# Shaping a minibinder for ribosomal protein bS6

The site on bS6, a small ribosomal subunit protein from a Bacteroidota bacterium, posed a problem of mixed chemistry. Its strands and an adjoining loop carry aromatic and aliphatic side chains among arginines and glutamates, so a binder had to cover nonpolar surface while accommodating the charges beside it.

Target sequence: MPRLDPVNQYEVTQIWPPDLSPEEYKTYLEEFNTFLTQNGAEIVNQEVWGLRRLAYPIAKRESGYYVYTEFRSPASFLGQLRRYLQLRSYVLRELIVKLDKHAVEFNRRRQEKLRNQTPSQV

Starting binder, a helical design of 71 residues: QTLRELYRTSPELRRLMAEFRRSPEFELFKEHTGRDDPANFTERDYKLALFMMSGGRPMLEALRRRYLGDR

Modelled complex:
Amino acid sequence: MPRLDPVNQYEVTQIWPPDLSPEEYKTYLEEFNTFLTQNGAEIVNQEVWGLRRLAYPIAKRESGYYVYTEFRSPASFLGQLRRYLQLRSYVLRELIVKLDKHAVEFNRRRQEKLRNQTPSQV
Amino acid sequence: QTLRELYRTSPELRRLMAEFRRSPEFELFKEHTGRDDPANFTERDYKLALFMMSGGRPMLEALRRRYLGDR
């Protein structure tokens, strides 16, 4: 009898170089999102935190471009995700953390608060 | 050993967290986690802090290897 892998919720935080073009940031983010969705991950939330000053340089850069993605997937996907990120020279750092149910609920409530603070678009 | 237990017993980790609280990275950390006191960090919070700290100090690198598992 085949057994389905349990689906967990994860977050991945990436730091990219500060000196990419706006088109490069957009293209790399779209490629990353496509990689997730084509490999069975569901994107729950994504926040581009953008350019941030660093207290100490990373790879001789004094700023970094932060990308935060919360996703659901089987644990078996994580090896593939790590390899994807490690093969990209523009990913300076990455961290994948499994979220327990308390962290998931905290993030959901935070997202609701942020949506309530955002003006209605139209 | 959890990072919360280590925070309680290690002056070095407490100094690193105090340094992180003074860093530019901390404002983003606070916004994302909703926490500003390392005594109240979850294990996820400590891992994110170790990740977000810039710099290559040997102790920070050792903690990253032990607790973030990247190799």
């Amino acid at each position: 009898m085949p057994r389905l892998d349990p689906v967990n919720q994860y977050e991945v935080t990436q730091i990219w170089p500060p000196d990419l073009s706006p088109e490069e940031y957009k293209t790399y983010l779209e490629e990353f999102n496509t990689f997730l969705t084509q490999n069975g991950a569901e994107i729950v939330n994504q926040e581009v935190w953008g350019l941030r000053r660093l207290a100490y340089p990373i790879a001789k850069r004094e700023s970094g471009y932060y990308v935060y993605t919360e996703f659901r997937s089987p644990a078996s996907f994580l090896g593939q995700l790590r390899r994807y990120l490690q093969l990209r020279s523009y990913v300076l750092r990455e961290l994948i953390v499994k979220l327990d149910k308390h962290a998931v609920e905290f993030n959901r409530r935070r997202q609701e608060k942020l949506r309530n603070q955002t003006p209605s678009q139209v | 050993q959890t990072l919360r237990e280590l925070y309680r017993t290690s002056p070095e980790l407490r100094r690193l967290m105090a340094e992180f609280r003074r860093s530019p990275e901390f404002e983003l950390f606070k916004e994302h986690t909703g926490r500003d006191d390392p005594a109240n960090f979850t294990e996820r919070d400590y891992k994110l802090a170790l990740f977000m700290m810039s710099g290559g100090r040997p102790m920070l690198e050792a903690l990253r290897r032990r607790y973030l598992g990247d190799r």

Every structure and every effect of a sequence change was predicted by computer, and none was measured. Each mutant was made from, and compared with, the best design so far, called the parent.

## 1. L28M and F51I

Binder L28, in helix 3, lay against target W49, R52 and Y66, while F51, in helix 4, covered target T13, I15, R93, E94 and L95. The prediction placed the mutant with L28M and F51I far below the parent. No reliable bound arrangement emerged, and this pair alone could not show which replacement was responsible.

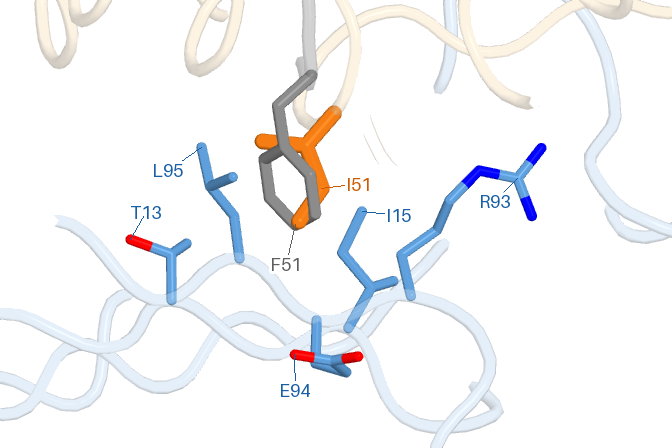
F51I, with the old side chain in gray, the new one in orange, and target T13, I15, R93, E94 and L95 in blue. Throughout, dashed lines are the polar contacts of just the one model drawn; the text goes by what most predictions agree on, which may be fewer bonds.

## 2. L28M and S54A

L28M was next paired with S54A, at a loop serine that touched target L54 and Y56 and hydrogen-bonded to the backbone of A55 and Y56. Predicted binding strength stayed about the same, and the parent was kept. M28 touched only target W49, and A54 retained the packing without the hydrogen bonds. This tolerance pointed to F51I as the likely trouble in mutant 1.

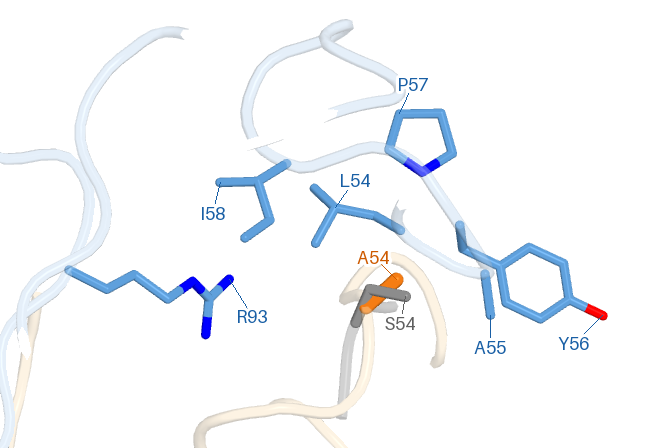
S54A beside target L54, A55, Y56, P57, I58 and R93.

## 3. P24Y, E25L, F51N and R64W

P24Y and E25L altered residues lying along target R53 to A55, F51N the ring on the strands, and R64W an arginine near the like charge of target R93. The computed result was a large loss in affinity, with no dependable model of the complex. A polar amide probably covered the strands poorly, though the four effects could not be separated.

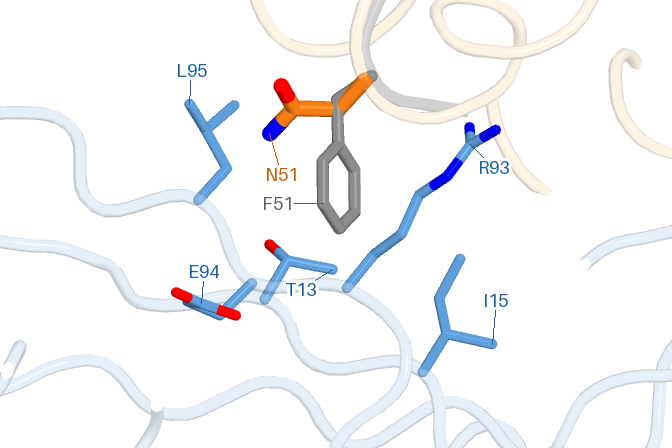
F51N, superimposed on the parent's pose, with target T13, I15, R93, E94 and L95.

## 4. E31L

E31L replaced a helix 3 glutamate whose backbone hydrogen-bonded to target R110. Modelling put the mutant level with the parent, which stayed. The leucine rested against R110 in place of that bond, and binder E25 lost its packing with target L54. The changes may have roughly cancelled.

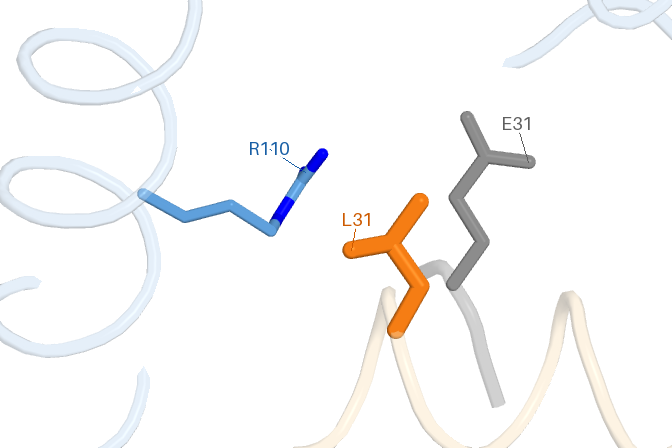
E31L next to target R110.

## 5. P24D, H32Q, F51M and D70Q

P24D and F51M came with H32Q, at a histidine lying against target W49 and Y68, and D70Q, at a loop residue that grazed target E94. Expected binding weakened, and the binder could not be placed with confidence. Losing two rings from the strand surface was a plausible cause, but neither loss was isolated.

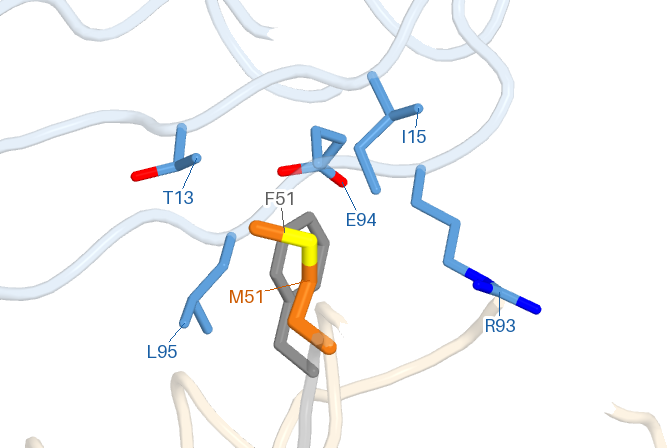
F51M among target T13, I15, R93, E94 and L95.

## 6. L48D and D70E

L48D changed a helix 4 leucine in light contact with target T13 and L95, and D70E lengthened the acid near target E94. The mutant showed a large loss in predicted affinity and had no trustworthy pose. Such slight contacts did not explain this; a charge at position 48 may have disturbed the helix or its nonpolar surroundings.

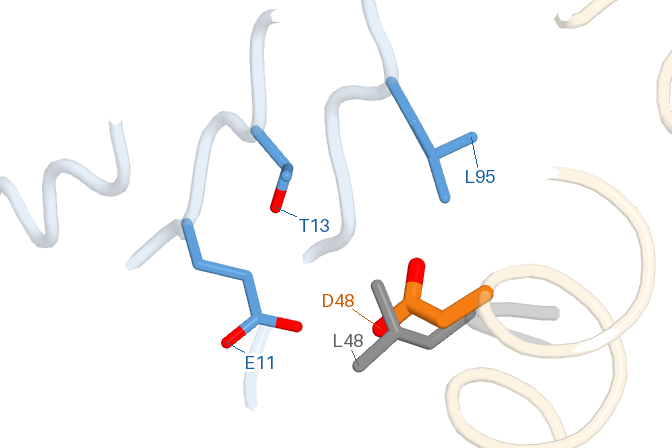
L48D, overlaid on the parent's pose, near target E11, T13 and L95.

## 7. P24Y, R35M, F51R and D70Y

P24Y, F51R and D70Y revisited three positions, and R35M changed a loop residue with no lasting target contact. The calculation ranked this mutant far below the parent and gave no convincing complex. Arginine at position 51 would have brought charge to target I15 and L95, close to R93, which was one likely liability among the four replacements.

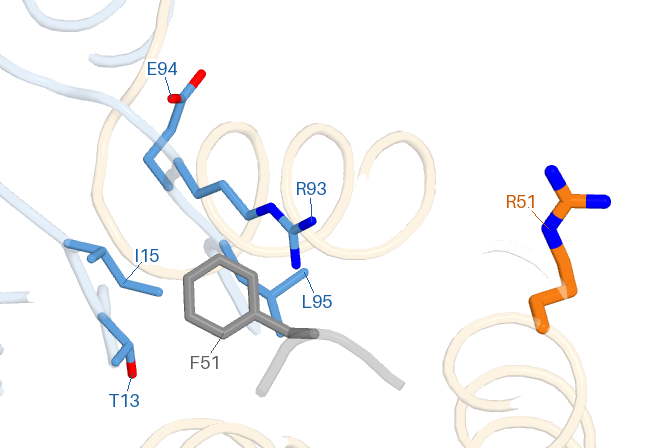
F51R, placed on the parent's pose, with target T13, I15, R93, E94 and L95.

## 8. G55F

G55F added a ring to a loop glycine that only brushed target Y56, P57 and R93. Predicted binding fell sharply, leaving the bound arrangement uncertain. The loop probably had no room for the side chain, or needed backbone angles that glycine adopts most easily.

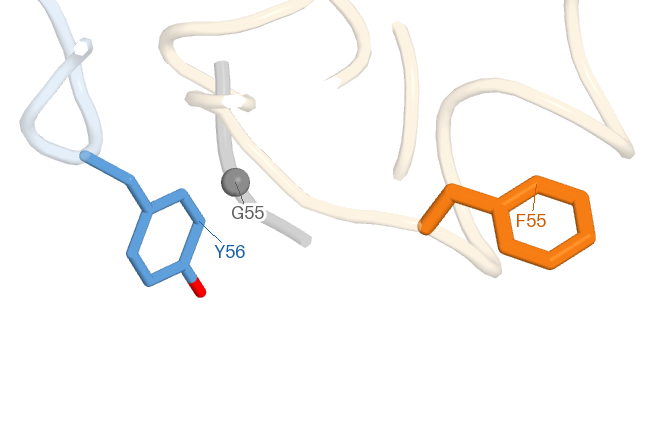
G55F, superimposed on the parent's pose, beside target Y56.

## 9. R57P

R57P replaced a binder loop arginine in marginal contact with target Y56. The result was a gain in modelled affinity, and this mutant became the parent. Binder P57, M53 and L60 all now packed against Y56. Binder S54 lost its packing there and its hydrogen bond to target A55, and binder P24 also left A55. Proline may have stiffened the loop in a shape that fitted around the tyrosine.

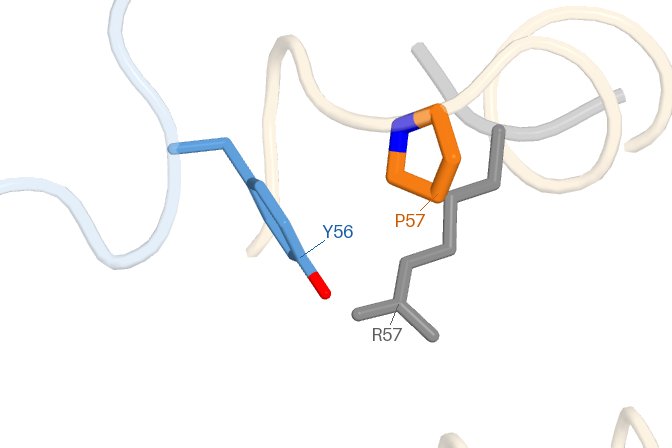
R57P next to target Y56.

## 10. F51I

F51I was now made alone, at a ring that spanned target T13, Q14, I15, R93, E94 and L95. The prediction set it far below the parent, with no credible pose. The shorter, branched isoleucine presumably could not bridge both strands as the flat ring did. A need for that ring also fitted the losses in mutants carrying asparagine, methionine or arginine there.

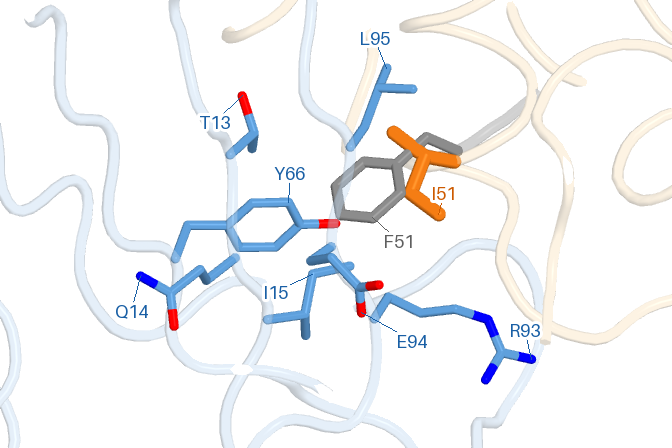
F51I with target T13, Q14, I15, Y66, R93, E94 and L95.

## 11. S54G and L60F

S54G removed a side chain that by then touched target I58, and L60F enlarged a helix 5 residue resting on target Y56. Computed binding strength grew, and both replacements were carried forward. F60 stayed on Y56, and the G54 backbone hydrogen-bonded to target R93. Binder G55 gained a backbone-to-backbone hydrogen bond with Y56 and binder E61 a salt bridge with R93, while E25 lost its packing with target L54. Glycine may have let the loop settle while the new ring supported the tyrosine.

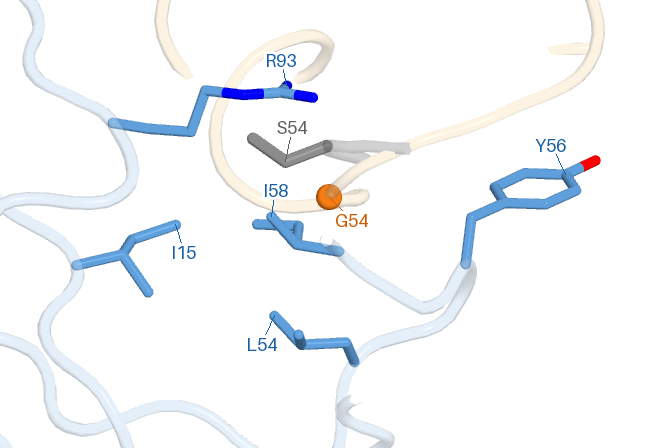
S54G among target I15, L54, Y56, I58 and R93.

## 12. E19P, E31D, E61S and D70E

Four binder acids were replaced through E19P, E31D, E61S and D70E. E19 had packed against and hydrogen-bonded to target Y56, E31 and E61 had formed salt bridges with target R110 and R93 respectively, and D70 had skimmed target E94. Predicted affinity rose, and all four entered the parent.

D31 preserved the salt bridge and backbone bond with R110, and the longer E70 took over R93 as S61 let go. P19 hardly reached Y56, but the backbone of binder L16 now hydrogen-bonded to it. Binder E25 moved its hydrogen bond from the backbone of target A55 to that of R53, where it also packed. This mutant alone could not apportion the gain.

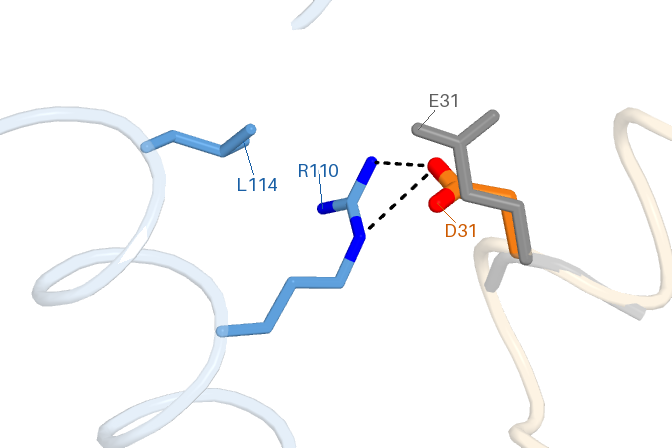
E31D near target R110 and L114.

## 13. L28E, L48Y, F51R and P57L

L28E altered the contact with target W49 and R52, L48Y and F51R the helix 4 face over the strands, and P57L the proline on target Y56. Modelling left this mutant far below the parent, without a reliable pose. Losing F51 could have been enough, although the other replacements may have contributed.

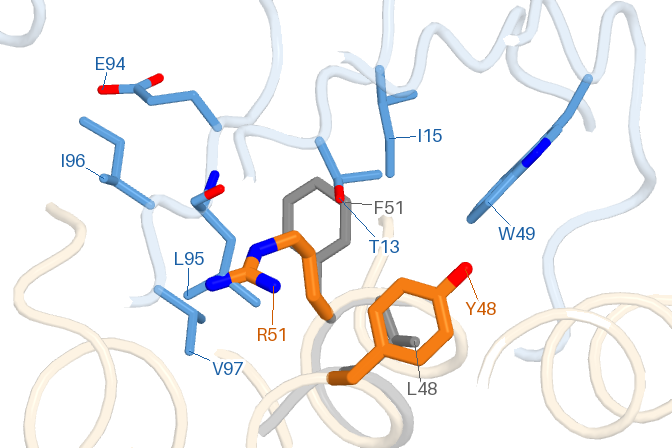
F51R and L48Y, overlaid on the parent's pose, with target T13, I15, W49, E94, L95, I96 and V97.

## 14. L28K

L28K introduced a positive charge where leucine lay against target W49 and R52. Expected binding strength persisted, and the parent was retained. Lysine kept both contacts and formed a salt bridge with target E47, a benefit perhaps offset by the nearby like charge of R52.

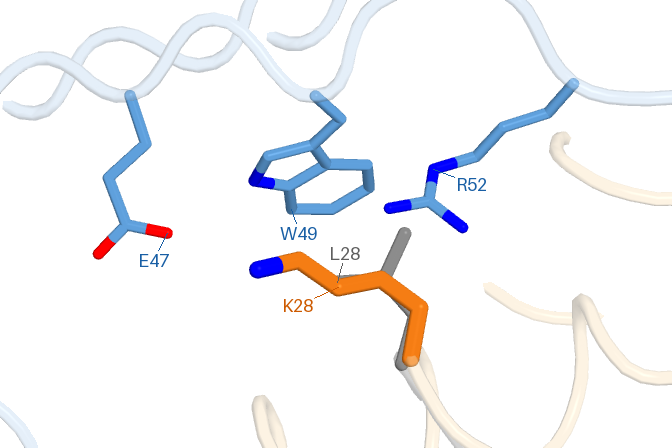
L28K with target E47, W49 and R52.

## 15. P19E and L28K

L28K was combined with P19E, which restored glutamate where proline scarcely met target Y56. The outcome was a loss in computed affinity. K28 packed as before but lacked the salt bridge. E19 regained its contacts with Y56, while binder L16 lost its bond to Y56 and binder E25 its hold on target R53. Since L28K alone was neutral, proline at position 19 seemed to help indirectly, by positioning other residues.

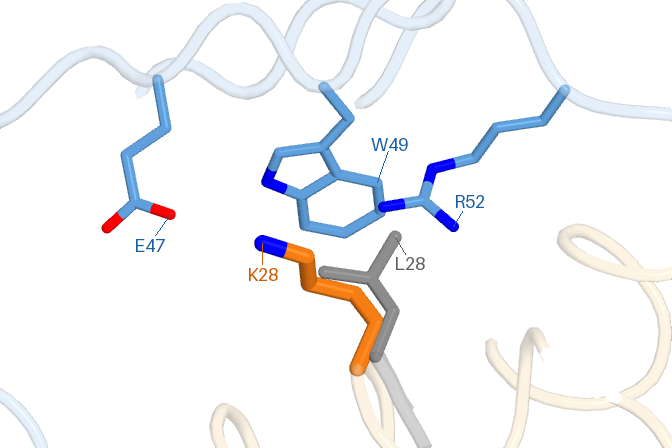
L28K beside target E47, W49 and R52.

## 16. L28K and F60L

L28K was then joined by F60L, which returned the ring on target Y56 to leucine. The prediction put this mutant far below the parent. L60 made no steady target contact, and binder G55 lost its backbone bond with Y56, although F51 picked up target Y66. K28 paired with target E47 but sat near both R52 and R110. Comparison with mutant 14 implicated F60L, suggesting that the ring helped hold the binder's loop against the tyrosine.

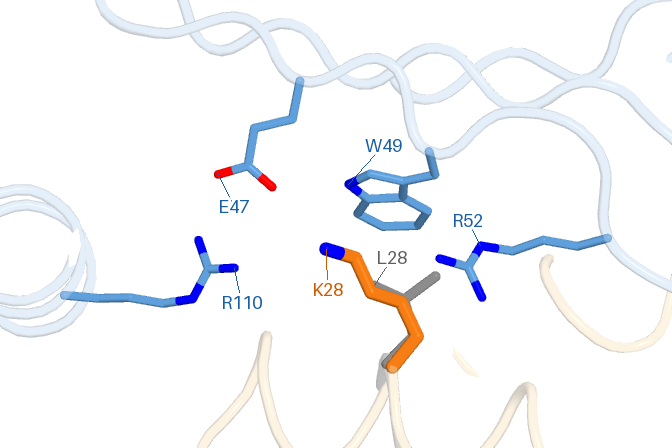
L28K among target E47, W49, R52 and R110.

## 17. L16I

L16I changed a helix 2 leucine whose backbone hydrogen-bonded to target Y56. Modelled binding strength shrank, and the parent stood. Isoleucine kept the bond and added packing on Y56, so the contacts did not explain the loss. Its branching near the backbone may have suited the helix less well.

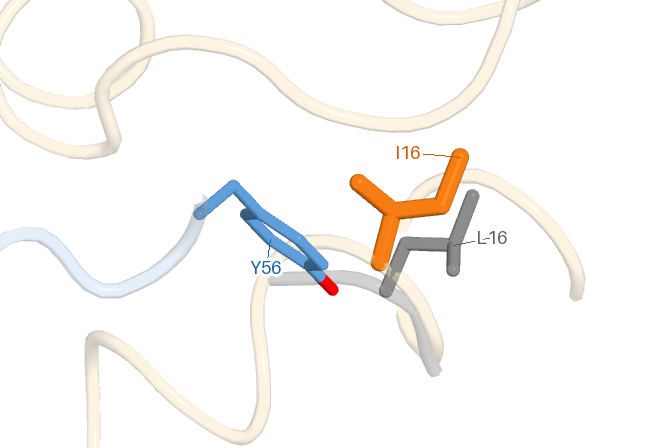
L16I next to target Y56.

## The final design and what bS6 favors

The best design was mutant 12, predicted to bind far better than the start. It carried E19P, E31D, S54G, R57P, L60F, E61S and D70E.

Final sequence: QTLRELYRTSPELRRLMAPFRRSPEFELFKDHTGRDDPANFTERDYKLALFMMGGGPPMFSALRRRYLGER

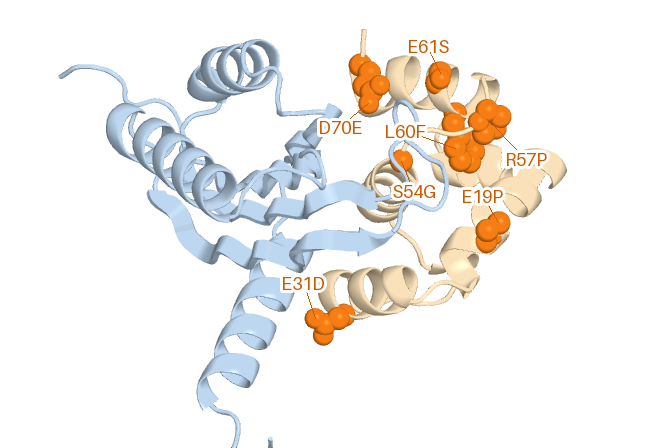
The whole final complex, with the target in pale blue, the binder in pale orange, and side chains that differ from the start as orange spheres.

The predictions favored two main anchors. One was phenylalanine at binder position 51, lying across the target strands at T13 to I15 and R93 to L95. The other was a cradle for target Y56, built from the side chains of binder M53, P57 and F60 and the backbones of L16, M53 and G55, apparently helped by P19.

Around these, binder L28, H32 and M52 covered target W49, with position 28 also accepting the long chains of methionine and lysine. Binder D31, R44 and E70 met opposite charges on target R110, E11 and R93, though no salt bridge was shown to help on its own.

The predictions argued against replacing F51, adding bulk at G55, shrinking F60 to leucine or putting isoleucine at position 16, and less certainly against an acid at position 48. They preferred a binder with a flat ring on the strands and a glycine- and proline-containing loop fitted closely to target Y56.